Scientist: The binder covers a mostly helical surface of the HTH-type transcriptional regulator SarZ, where an aromatic patch lies near a hydrophobic helix end and loop.

The target sequence is MVNGGYKNDLNLDEKVMMAVVRLAEFFKKNSANIFKNYGLTFPQYNVLRVLDSSENRQNTISNVGKIMLVSGANMTGIAKRLEKNGFLLRKSDPRDERVTLLKITPKGREQLKNISSEKDANIARYLEHFSDEQKKEVLALLRSVIRETDLY

The starting minibinder is MSSDREITEEDIKRYEAFEERVKAKVREITDDPEIAKRLLDIASELVNMLMFLGFNPLDELEKL

Colleague: All structures and binding outcomes here are computed, with no experimental measurement. Each variant is built on the best design so far, the reference, and compared with it.

Scientist: What do the binder mutations I12V, Y15I and S44D do?

Colleague: Ile12 touches target Asn63 and Ile67, Tyr15 also meets Ile67, and Ser44 hydrogen-bonds to the target backbone at Met68 and Leu69. Predicted affinity decreases. No reliable pose emerges; aspartate may suit that backbone poorly, but the two smaller side chains could also be responsible.

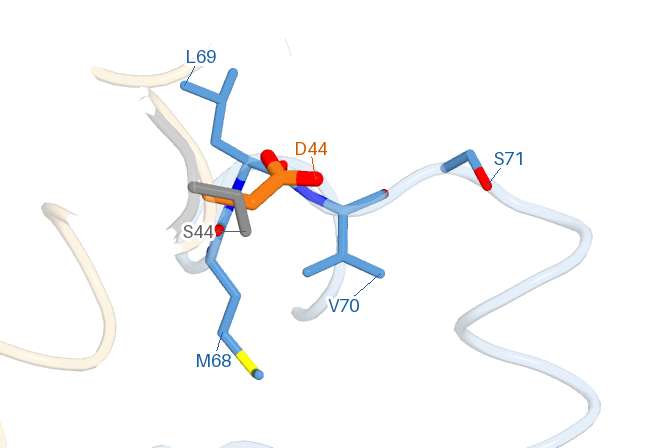
S44D, overlaid on the reference pose near target Met68 and Leu69, with the old side chain gray, the new orange and target residues blue. These views use one predicted model apiece and draw its polar contacts as dashes; only those that persist from model to model count as bonds in the text.

Scientist: And Y15W with A43F?

Colleague: Tyr15 rests on target Ile67, while Ala43 grazes target Leu69. This variant is a poorer predicted binder. Its placement is uncertain, and either larger side chain might crowd that stretch.

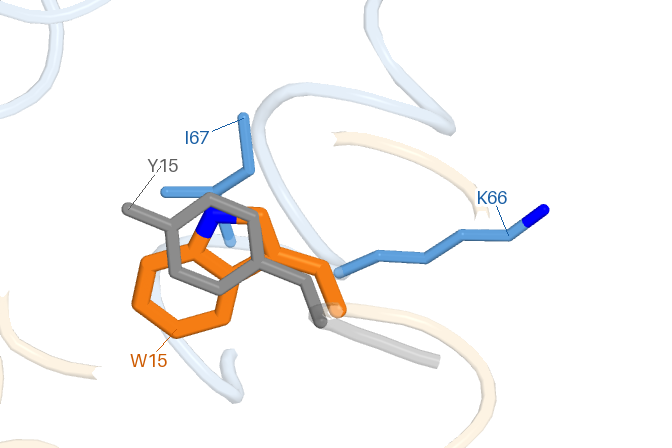
Y15W beside target Lys66 and Ile67.

Scientist: What about F55V alone?

Colleague: Phe55 sits in a binder loop without lasting target contact. Predicted affinity is essentially unchanged. Valine finds no steady partner either, which probably explains it.

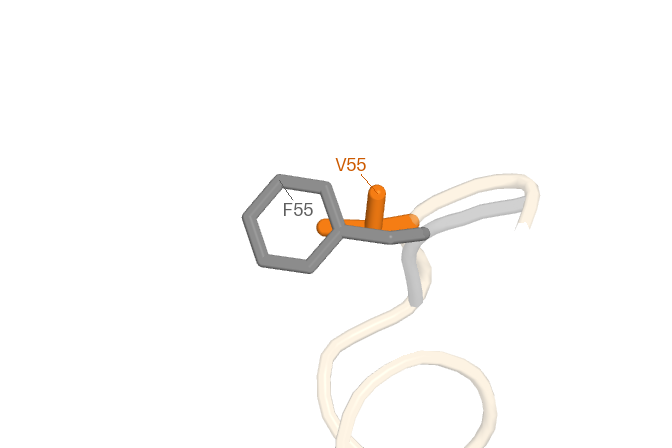
F55V, with no target residue close enough to show.

Scientist: How do E6K, S44A and N48Q fare?

Colleague: Glu6 skims target Ser53 to Glu55, Ser44 bonds to the target loop, and Asn48, in the binder's second helix, hydrogen-bonds to target Asn46. The variant is predicted to bind about as well. Lys6 bonds to target Asp52's backbone but nears the like-charged Arg57. Ala44 loses serine's hydrogen bonds, while Gln48 reaches target Phe42 and bonds to Met68's backbone. Gains and losses may cancel.

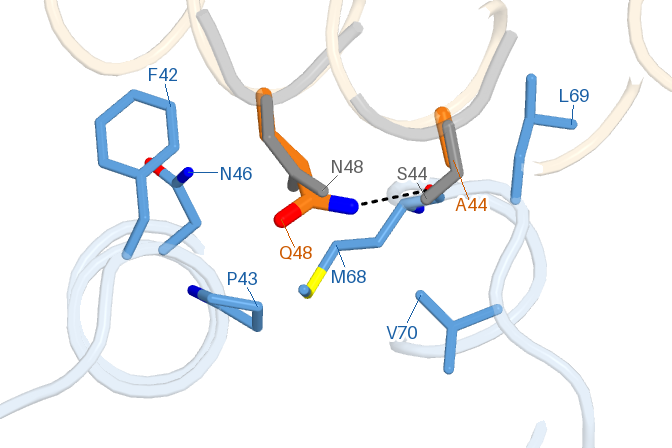
N48Q and S44A among target Phe42, Asn46, Met68 and Leu69.

Scientist: What happens with E16K and N48L?

Colleague: Glu16 forms a salt bridge with target Lys66, and Asn48 bonds to target Asn46. Predicted affinity holds steady. Lys16 keeps the contact without the bridge, and Leu48 lies against target Phe42, Pro43, Asn46 and Met68. Nonpolar contact may compensate for the lost polar bonds.

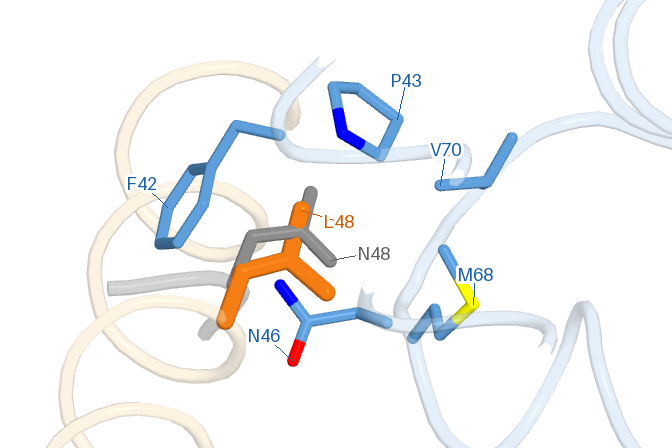
N48L with target Phe42, Pro43, Asn46 and Met68.

Scientist: And E45W plus L64R?

Colleague: Glu45 pairs with the charge of target Lys28; the terminal Leu64 has no stable partner. This is a comparable predicted binder. Trp45 leans on that lysine and Arg64 pairs with target Asp150, so one salt bridge perhaps replaces another.

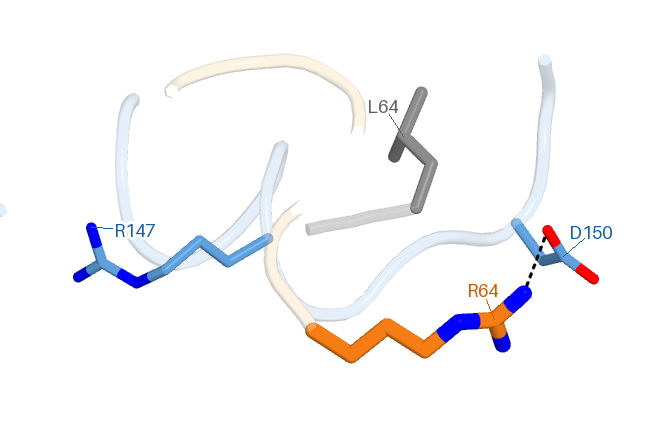
L64R near target Arg147 and Asp150, with the reference overlaid on the new pose.

Scientist: What of V22F, S44L and G54Y?

Colleague: Val22 and Ser44 both meet target Leu69, and Gly54 brushes target Arg49. The variant is predicted to bind worse. It has no dependable pose. All three mutations add bulk, and leucine lacks serine's hydroxyl, so crowding or lost hydrogen bonds are plausible.

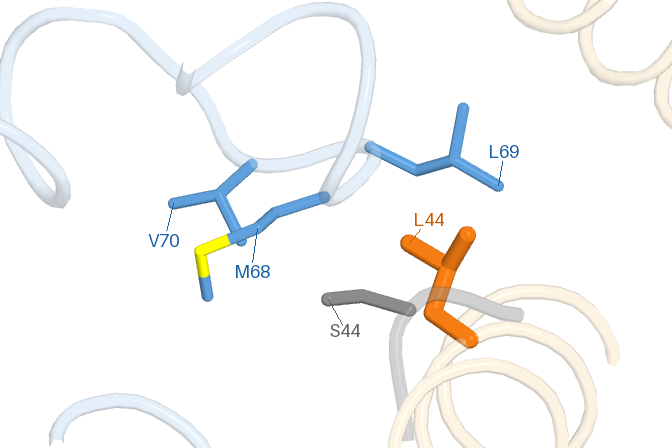
S44L beside target Met68, Leu69 and Val70.

Scientist: How about M49H with M51V?

Colleague: Met49 touches target Lys28, while Met51 nestles among target Asn46, Val50, Ile67 and Met68. Predicted affinity decreases, and the complex is not reliably modelled. Valine may be too short or histidine too polar; the pair cannot tell us which.

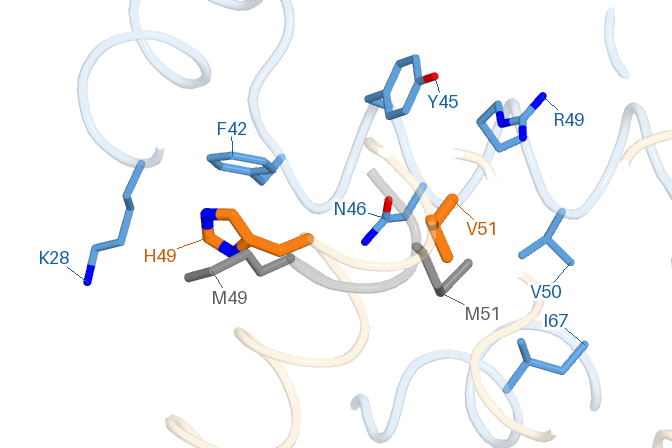
M51V and M49H with target Lys28, Asn46, Val50 and Ile67.

Scientist: And Y15R by itself?

Colleague: Tyr15, in the binder's first helix, covers target Ile67. The result is a poorer predicted binder, with no trustworthy placement. Isoleucine and tryptophan here also appear in poorer variants, though with other mutations, suggesting that tyrosine's size and flat ring suit this nonpolar spot.

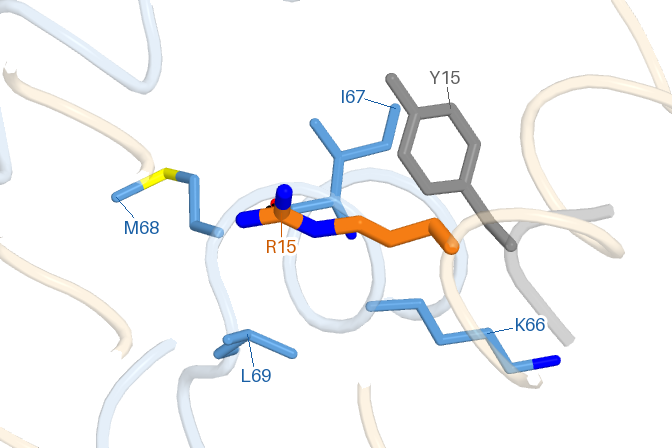
Y15R near target Lys66, Ile67, Met68 and Leu69.

Scientist: What do E45R and N48Y do?

Colleague: Glu45 bridges to target Lys28, and Asn48 bonds to target Asn46. With both replaced, predicted affinity decreases. No clear pose is available, but arginine could repel the lysine, or tyrosine could overfill a site that accommodates leucine and glutamine.

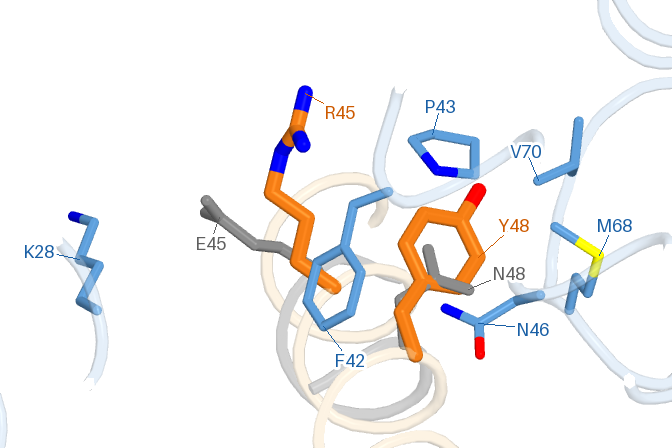
N48Y and E45R with target Lys28, Phe42, Asn46 and Met68.

Scientist: What about N48Q with F55V?

Colleague: Asn48 bonds to target Asn46, and Phe55 has no regular partner. This variant is predicted to bind better and becomes the reference, replacing the starting design. Gln48 keeps a hydrogen bond to Asn46 and adds contact with target Phe42 and Met68, although binder Val47 loses Met68. Since F55V alone is neutral, glutamine's longer reach is the likely cause. Its benefit may be masked alongside E6K and S44A, or may depend on Val55.

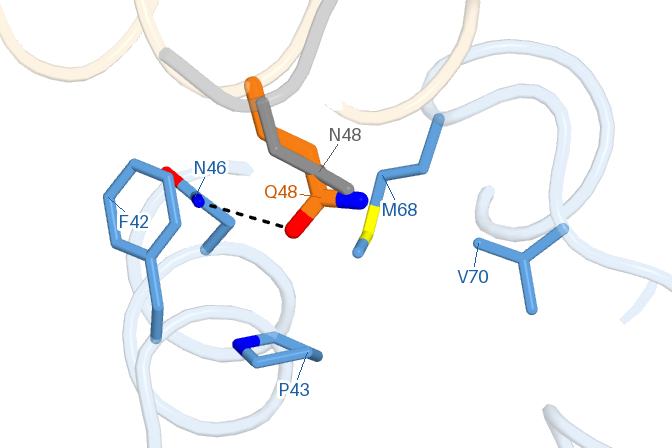
N48Q among target Phe42, Asn46 and Met68.

Scientist: And L64R on this reference?

Colleague: Leu64 now grazes target Asp150. Predicted affinity stays level, so the mutation is not kept. Arg64 only skims target Arg147, Asp150 and Tyr152, suggesting that its earlier salt bridge is easily lost.

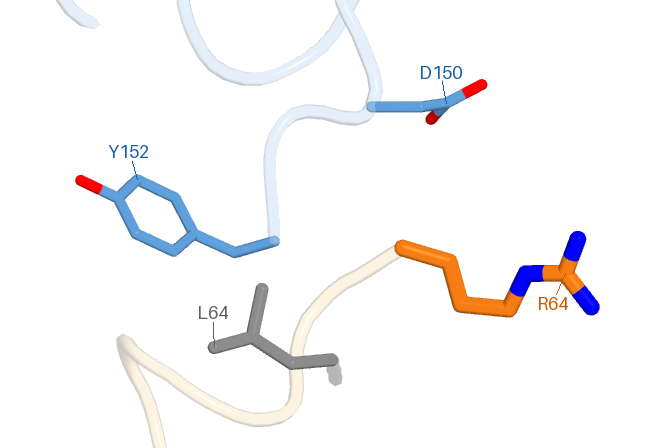
L64R near target Asp150 and Tyr152, with the reference overlaid on the new pose.

Scientist: How do M49L, P57Y and K63E fare?

Colleague: In this reference, Met49 touches target Phe42. In the binder's third helix, Pro57 has no lasting contact and Lys63 brushes target Asp150. Predicted affinity increases greatly, and all three carry forward. Leu49 meets target Phe27, Lys28 and Phe42; Tyr57 lies on target Ile67 and hydrogen-bonds to its backbone; Glu63 just reaches target Arg143. Binder Asp4 also gains a salt bridge to target Arg49. Fuller coverage of both hydrophobic patches may explain the gain, but no mutation can be credited alone.

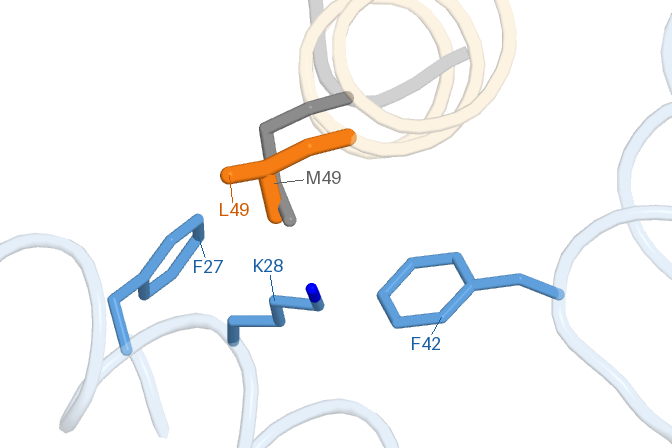
M49L with target Phe27, Lys28 and Phe42.

Scientist: What does S3N do?

Colleague: Ser3, in the binder's opening loop, has no consistent target contact. The variant is predicted to bind much the same, and the reference stands. Asparagine is equally unengaged, the likely reason.

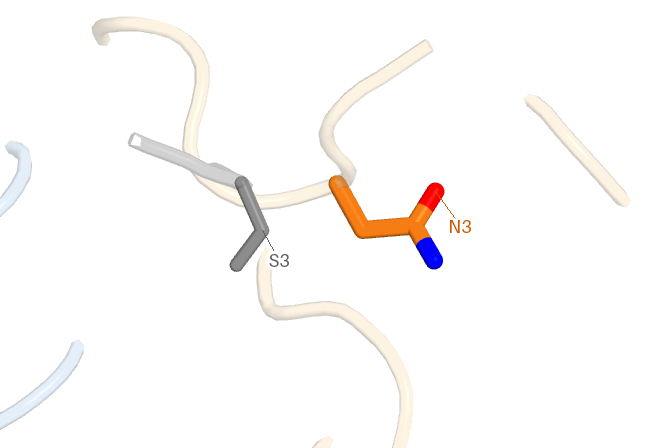
S3N, with the reference overlaid on the new pose and no target residue within drawing range.

Scientist: And L46H?

Colleague: Leu46 lies in the second helix without steadily touching the target. The variant is a better predicted binder and becomes the reference. His46 makes no stable target contact either, so the contacts leave this gain unexplained.

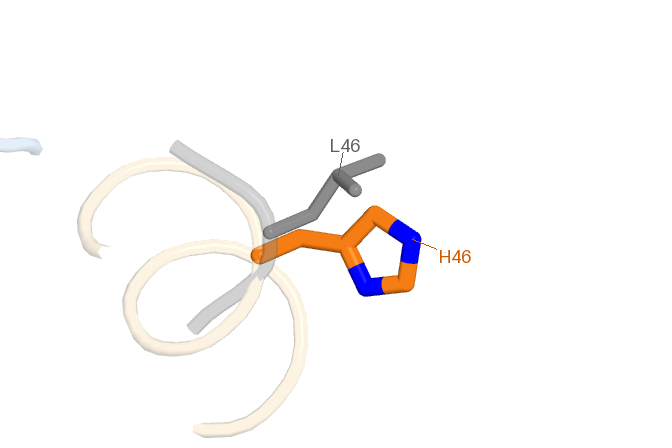
L46H, with no target residue near enough to draw.

Scientist: What about M1R, I7L and F52H?

Colleague: Met1 grazes target Asp120, and Ile7 touches target Val50, Ser53 and Ile67. Phe52 sits among target Phe27, Ser31, Phe35, Phe42, Tyr45 and Lys119. This variant is predicted to bind worse. Arg1 bonds through its backbone to Asp120, and Leu7 retains isoleucine's contacts. His52 gains a hydrogen bond to Ser31 but loses Tyr45, while binder Leu49 loses Phe42. A smaller, polar ring probably suits this aromatic pocket less, though the mutation is not isolated.

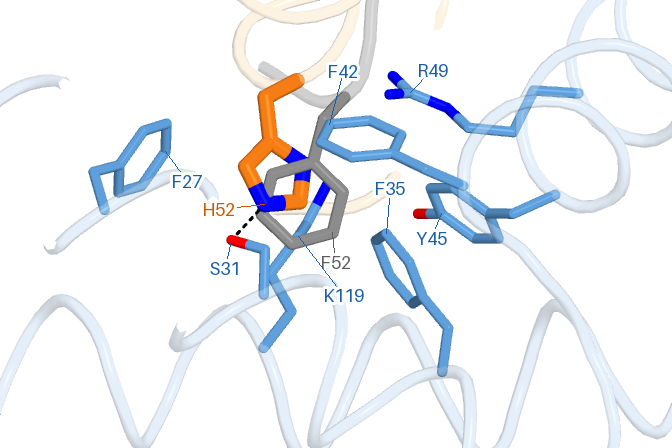
F52H among target Phe27, Ser31, Phe35, Phe42 and Tyr45.

Scientist: Which design is best overall?

Colleague: The one carrying L46H, N48Q, M49L, F55V, P57Y and K63E. It is a far better predicted binder than the start, with a confidently modelled interface.

Its sequence is MSSDREITEEDIKRYEAFEERVKAKVREITDDPEIAKRLLDIASEHVQLLMFLGVNYLDELEEL

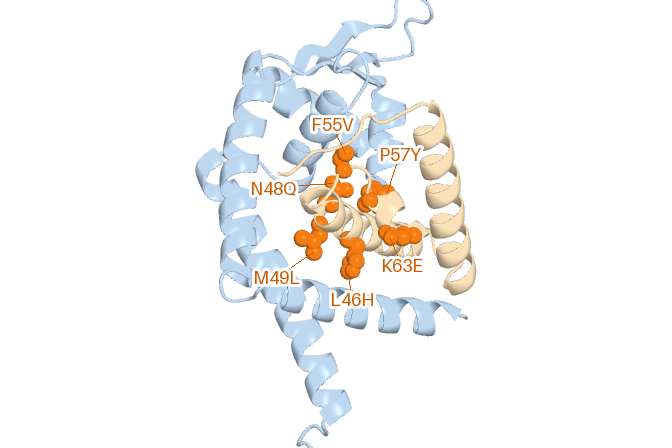
The final complex, with the target pale blue, the binder pale orange and side chains that differ from the start as orange spheres.

Scientist: So what does this target want from a binder?

Colleague: The predictions favor hydrophobic Phe52 and Leu49 against the target's aromatic patch, with Gln48 reaching between target Asn46 and the Met68 backbone. Around target Ile67, they favor the binder's Ile7, Ile12, Tyr15 and Tyr57. Along target Met68 and Leu69, the best design keeps nonpolar Val22, Val47 and Met51, plus the small, hydrogen-bonding Ser44. Its acidic Asp4 and Glu16 pair with target Arg49 and Lys66, and Glu60 and Glu63 with target Arg143. Binder His46 is favored for unclear reasons.

The clearest thing to avoid is arginine at binder position 15. Combined mutations also caution, less firmly, against bulk or charge at 44, a large ring at 48, shortening at 51, and histidine at 49 or 52.